Client: Which surface of the target does this nanobody cover?

Consultant: A stretch of strand and its neighbouring loops on a Sesamum disease resistance protein, possibly just one domain of it. Every structure and outcome here is computed, not measured.

Client: Numbering runs sequentially along each chain.

The target is: MEGRLVRLPFQDRFPQNLAKIVLIGSHLSEDPMETLQHLRALRILILNDDAFVKDRMICSAEGFIELKHLELRNLQKLEKWTVQDQAMPKLSTLTIVNCGKLVMRPDELQIVRRLQQMNAWQIHEELENSLKTVEAQMRADNVQPLPKIMFEHPSNGR

The starting binder is: QVQLQESGGGLVQAGGSLRLSCAASGGTFSSYGMGWFRQAPGKEREFVAASDRRGRMLYYADSVRGRFTISRDNAKNTVYLEMNSLKPEDTAVYYCAATNRRTFNFLSEEAADFWGQGTQVTVSS

Predicted structure:
């Protein structure tokens, strides 16, 4: 039933070869990262269209050890995302789109330094300013290669 | 007791595409999580992709992510597997499976209550 307390299974019930999960409008009332971050084969995670409806999300140290691509799209309730040091050590691409209540300070966005690409549009002005601050810090620190940060959708395609 | 019938298998060259369909009859299709498994000769059957009852939670194996897409059409009582960029390693019998587990629609092999007879997919090099 949509909108009810839908919980994800314990991690030992997922197939060992499960590498990509897409949640679309599932309206989970609990933070799905609490379970999903322990899936050792997971490489791609997409949370879209109020996949969960909690105002906070936490990615813990040692979580998501193989995750390479994360997309947070249309999460209307999300206000705070805590990314602990050493979380998502292999993350390469991060996309945040239409998460208009999400606010993060520059010191909470240091994971961006490890990315190849960050895509961020339709976001809160404070989040955008924080990302620009981190971008300036990376230039001052001579980070190489410099992560590519996109503040605009590259096309209006379908 | 739902009955599942796969179609759309066949022979295709590497790099090609196929669309598998699994039509369900008997029971209420919208009550089932649906998934695809495959078995290559001499190997154990393996998970490929799964969808919950509503098409809202989609799951993919590592070997097919980025190339295969599961979807469902509850009005037609059908689940689909779009297979693109096919490789010879994708050669297998593909099975449709369903579960009526009430609290979670993720379809593992152990959770599968119903199975189709399978459809052969052969990818030539």
């Amino acid at each position: 039933m949509e909108g009810r307390l839908v919980r994800l299974p314990f991690q030992d019930r997922f197939p060992q070869n499960l590498a990509k999960i897409v949640l679309i409008g599932s309206h989970l009332s609990e933070d799905p990262m609490e379970t999903l971050q322990h899936l050792r084969a997971l490489r791609i995670l997409i949370l879209n269209d109020d996949a969960f409806v909690k105002d906070r999300m936490i990615c813990s140290a040692e979580g998501f050890i193989e995750l390479k691509h994360l997309e947070l799209r249309n999460l209307q309730k999300l206000e705070k995302w805590t990314v602990q040091d050493q979380a998502m050590p292999k993350l390469s691409t991060l996309t945040i789109v239409n998460c208009g209540k999400l606010v993060m300070r520059p010191d909470e966005l240091q994971i961006v330094r490890r990315l190849q690409q960050m895509n961020a549009w339709q976001i809160h002005e404070e989040l955008e300013n924080s990302l620009k601050t981190v971008e300036a810090q990376m230039r001052a620190d001579n980070v190489q290669p410099l992560p590519k940060i996109m503040f605009e959708h590259p096309s209006n395609g379908r | 007791q739902v009955q599942l019938q796969e179609s759309g298998g066949g022979l295709v060259q590497a790099g090609g595409s196929l669309r598998l369909s699994c039509a369900a009859s008997g029971g209420t299709f919208s009550s089932y999580g649906m998934g695809w498994f495959r078995q290559a000769p001499g190997k154990e059957r393996e998970f490929v992709a799964a969808s919950d009852r509503r098409g809202r939670m989609l799951y993919y194996a590592d070997s097919v992510r980025g190339r295969f897409t599961i979807s469902r059409d509850n009005a037609k009582n059908t689940v689909y597997l779009e297979m693109n960029s096919l490789k010879p390693e994708d050669t297998a019998v593909y099975y449709c499976a369903a579960t009526n587990r009430r609290t979670f629609n993720f379809l593992s092999e152990e959770a599968a209550d119903f199975w189709g007879q399978g459809t052969q997919v052969t990818v030539s090099s």

Does the binder mutation Y59D reduce affinity?

Consultant: Yes, predicted affinity falls sharply. In the binder's CDR2, Y59 rests against target F14, L18 and I21; with aspartate, no reliable pose emerges. A short, charged side chain probably suits that greasy patch poorly.

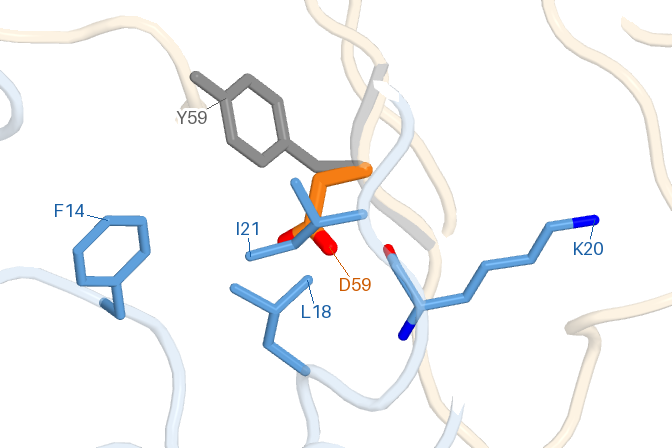
Y59D overlaid on the earlier pose, with the old side chain gray, the new orange, and target F14, L18, K20 and I21 blue. The close-ups each come from a single predicted structure, whose polar contacts are dashed; the text follows the consensus of the predictions, so the two can differ.

Client: Would L58T disrupt binding?

Consultant: Yes, severe disruption is predicted. Binder L58, also in CDR2, touches target V22 and hydrogen-bonds with it backbone to backbone. The mutant cannot be placed confidently, perhaps because threonine offers less hydrophobic surface.

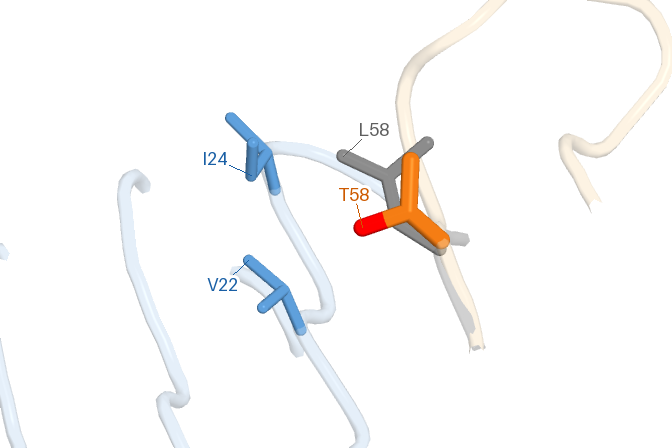
L58T on the earlier pose, beside target V22 and I24.

Client: How would you categorise L58Y+Y59R: affinity-enhancing, reducing or neutral?

Consultant: Strongly affinity-reducing, by prediction. The original pair covers target F14, L18, I21 and V22, whereas the mutant has no dependable pose. Neither mutation can be blamed separately.

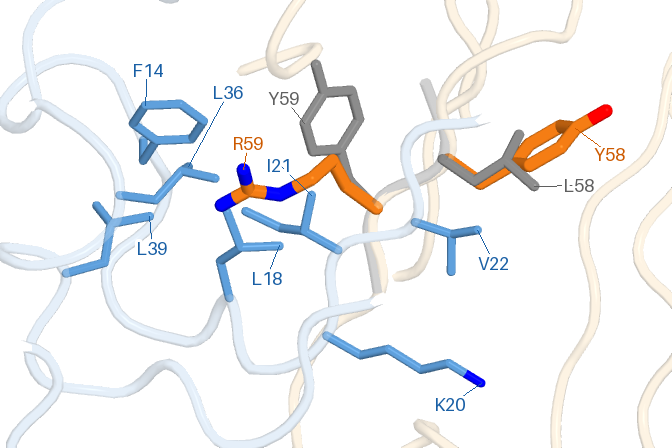
L58Y+Y59R on the earlier pose, with target F14, L18, I21 and V22.

Client: Is it true that R56M would impair recognition?

Consultant: Not true; predicted recognition stays steady. This CDR2 position loses its salt bridge to target E2, keeps its backbone bond and packing with I24, and gains contact with S26. Binder R65 also leaves target A19. The salt bridge seems replaceable, but the starting design remains the running best.

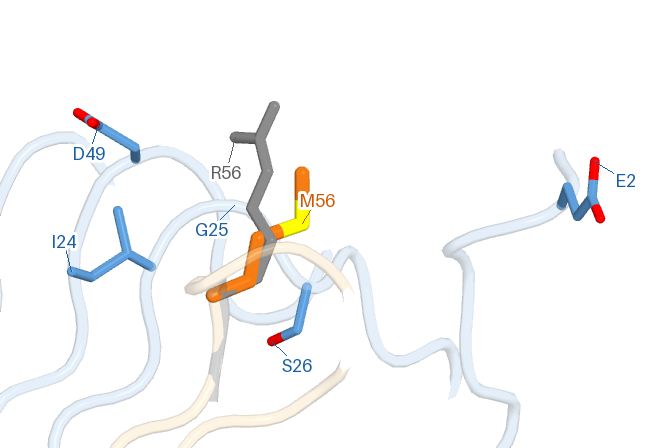
R56M with target E2, I24 and S26.

Client: Tag F104R as better, worse or a tie.

Consultant: Better, by a wide computed margin, so it becomes the running best. In CDR3, F104 lies against target P9, while arginine finds no lasting partner. The contacts don't explain this gain.

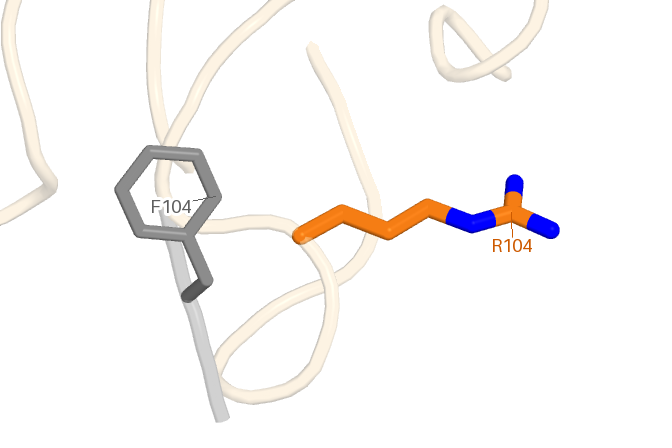
F104R, with the old binder overlaid on the new pose.

Client: With F104R carried forward, what's the likely effect of R56V?

Consultant: A predicted loss in binding. In this background, arginine and valine both bond to the backbone of target I24 and touch S26, so the cause is unclear.

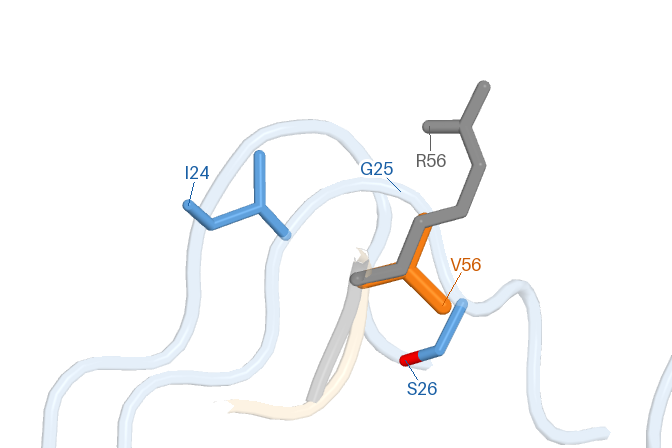
R56V with target I24, G25 and S26.

Client: Does S108N reduce affinity?

Consultant: Yes, modelled affinity drops steeply. S108, in CDR3, only grazes target R13, yet asparagine leaves the binder without a convincing pose. So faint a contact hardly accounts for that.

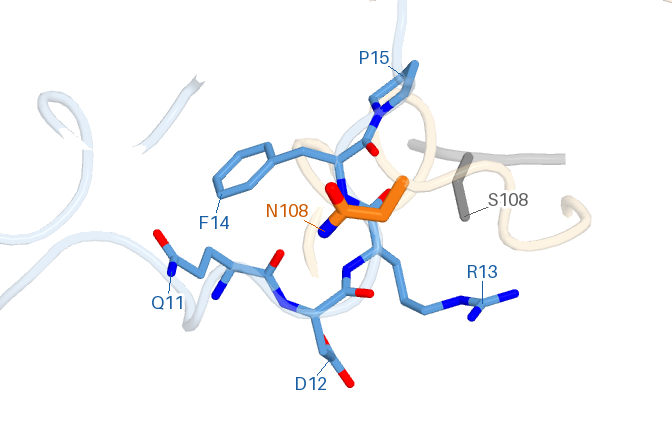
S108N on the earlier pose, near target R13, F14 and P15.

Client: Would Y59H disrupt binding?

Consultant: Yes, predicted binding suffers badly. In the running best, Y59 leans on target L18 and I21; with histidine, the placement becomes uncertain. A smaller, more polar ring may cover those residues inadequately.

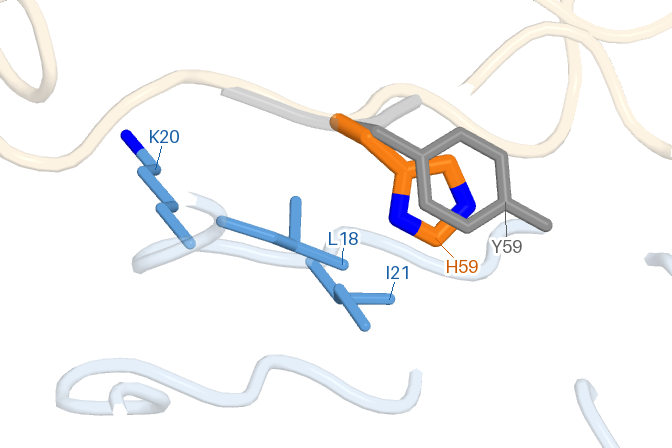
Y59H on the earlier pose, with target L18, K20 and I21.

Client: Is R53A affinity-enhancing, reducing or neutral?

Consultant: Affinity-neutral, as modelled. Neither side chain at this CDR2 position holds a steady contact with the target, which may explain the tie. The running best keeps R53.

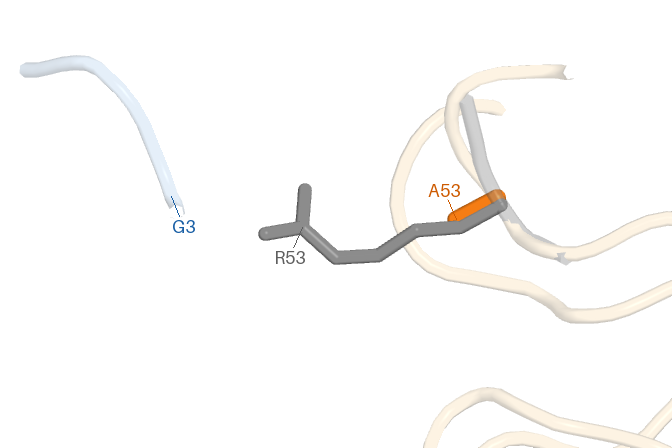
R53A near target G3.

Client: Y59W+F106L would impair recognition. True?

Consultant: True, recognition is expected to weaken. W59 retains tyrosine's contacts with target L18 and I21, but in CDR3, L106 loses phenylalanine's hold on target F14 and P15. That loss may outweigh binder R56's added packing against target I24, though tryptophan could share the blame.

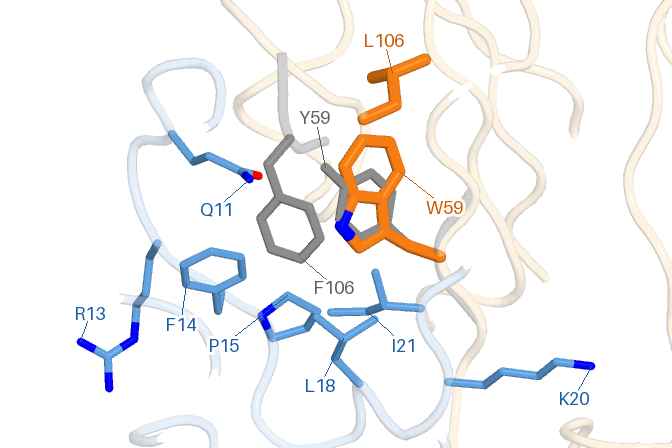
Y59W+F106L with target F14, P15, L18 and I21.

Client: Better, worse or a tie for R56K+Y59P+R102L+F106D?

Consultant: Far worse in the prediction, with no trustworthy pose. In the running best, R56 meets target I24 and S26, Y59 and F106 cover hydrophobic residues, and R102 in CDR3 has no stable partner. Proline may distort the paired strand and aspartate may spoil the packing, but their effects cannot be separated from the rest.

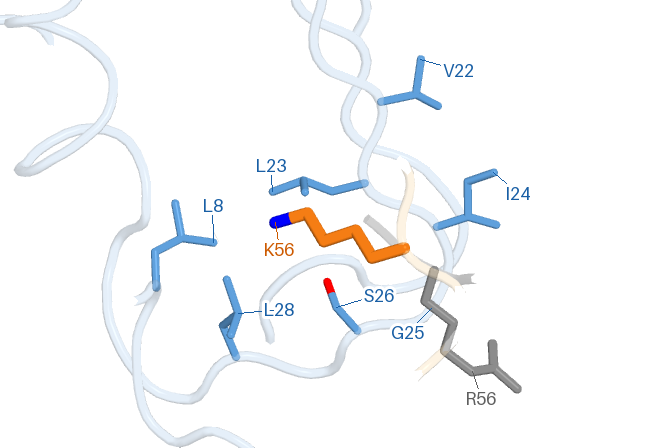
R56K on the earlier pose, near target I24, G25 and S26.

Client: What's the likely effect of S31R+R101D?

Consultant: A predicted gain, so both join F104R in the running best. Neither position, in CDR1 and CDR3 respectively, steadily touches the target before or after. However, binder R104 now lies against target F10 and R7, despite sharing the latter's charge. The benefit may be indirect, through a shift in CDR3.

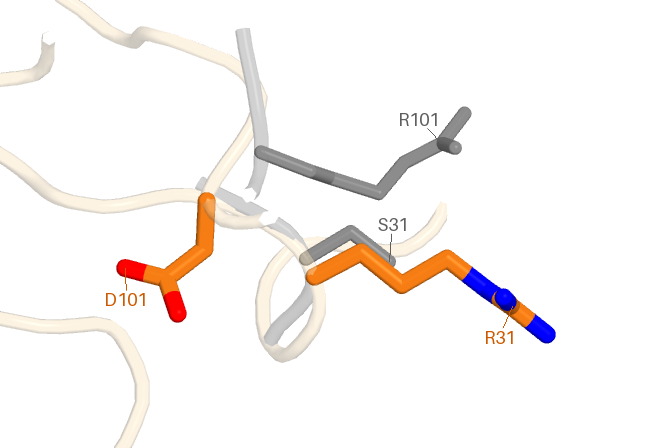
S31R+R101D on the binder.

Client: Does L58Q reduce affinity?

Consultant: Yes, computed affinity decreases greatly. Glutamine keeps the backbone bond to target V22 and even adds packing there that leucine lacks in the running best. The contacts leave the loss unexplained, although a polar amide may be a poor neighbour for valine.

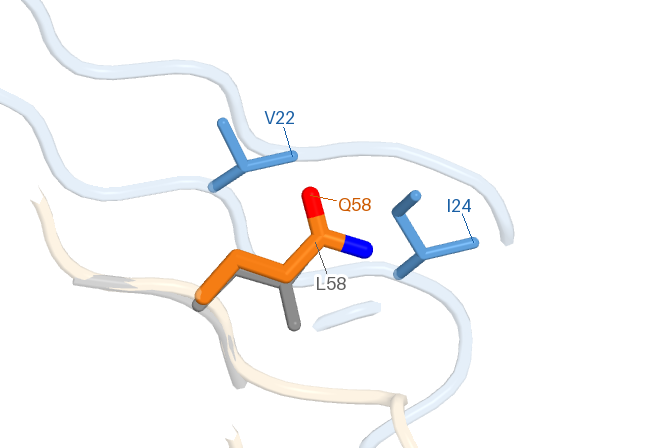
L58Q with target V22 and I24.

Client: Would R56V+T103S+S108L+A111D disrupt binding?

Consultant: No, it enhances predicted binding, and all four mutations enter the running best. V56 keeps its links to target I24 and S26 and adds packing against V6, I24 and G25. In CDR3, S103 gives up a faint touch on target F10, L108 settles against target R13 and P15, and D111 forms a salt bridge with R13 where alanine had no partner.

Elsewhere, binder R53 gains hydrogen bonds to the backbone of target G3 and L5, and binder R54 to that of target R4. Binder Y59 and F106 leave target P9, and binder N105 loses its hydrogen bond to target R13. The new packing and charge pairing plausibly help, but no single mutation earns the credit; R56V alone fares worse in the earlier background.

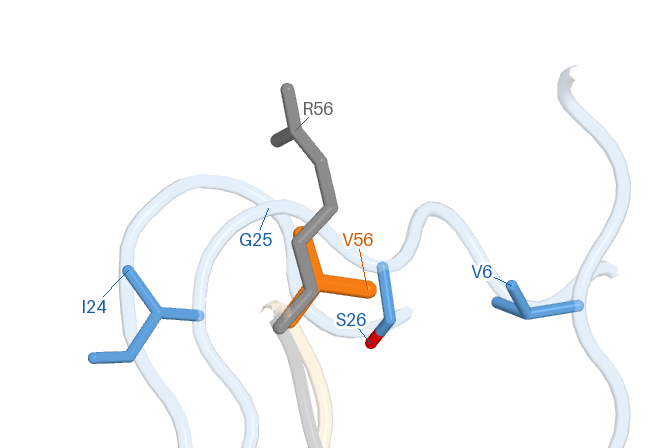
R56V with target V6, I24, G25 and S26.

Client: Categorise R53P+L58I: enhancing, reducing or neutral?

Consultant: Affinity-reducing, with a large predicted loss. Binder R53 now hydrogen-bonds to the backbone of target E2, G3 and L5, and proline loses all of that. Binder R54 also lets go of target R4, and binder R104 loses its bond to the backbone of target L8, while binder R65 gains packing against target A19 and R43. I58 keeps the backbone bond to target V22. Proline is a plausible culprit, but isoleucine may contribute, given how sensitive that position is.

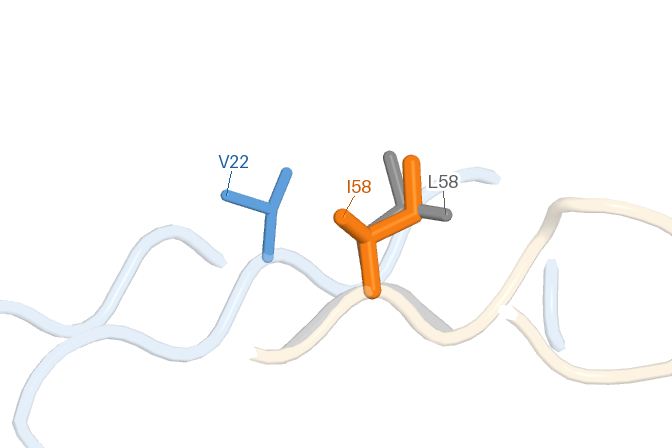
L58I beside target V22.

Client: Which design is best overall?

Consultant: The one carrying S31R+R56V+R101D+T103S+F104R+S108L+A111D. It is predicted to bind far better than the start, with a confidently modelled interface.

Its sequence is: QVQLQESGGGLVQAGGSLRLSCAASGGTFSRYGMGWFRQAPGKEREFVAASDRRGVMLYYADSVRGRFTISRDNAKNTVYLEMNSLKPEDTAVYYCAATNDRSRNFLLEEDADFWGQGTQVTVSS

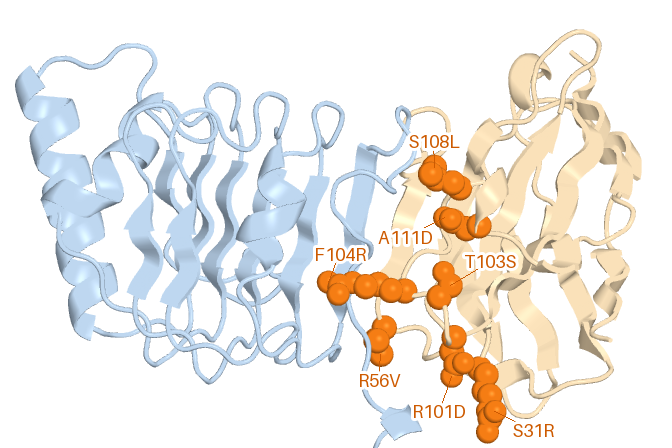
The final complex, with the target pale blue, the binder pale orange, and side chains that differ from the start as orange spheres.

Client: So what does this target want from a binder?

Consultant: The predictions favor backbone pairing, with binder positions 56, 58 and 60 running along target I24, V22, K20 and A19. They prefer leucine at binder 58 and tyrosine at 59, the latter against target F14, L18 and I21. Binder F47 and L107 add hydrophobic cover around target P15, while the side chain at binder 56 depends on context.

In CDR3, they favor arginine over phenylalanine at 104. As part of a combination, they also favor leucine at 108 and aspartate at 111, both beside target R13. Binder R53 looks worth keeping once it reaches the target's backbone. They argue against polar replacements at binder 58, charged or smaller residues at 59, asparagine at 108 and, more tentatively, proline in CDR2 or losing the aromatic ring at 106.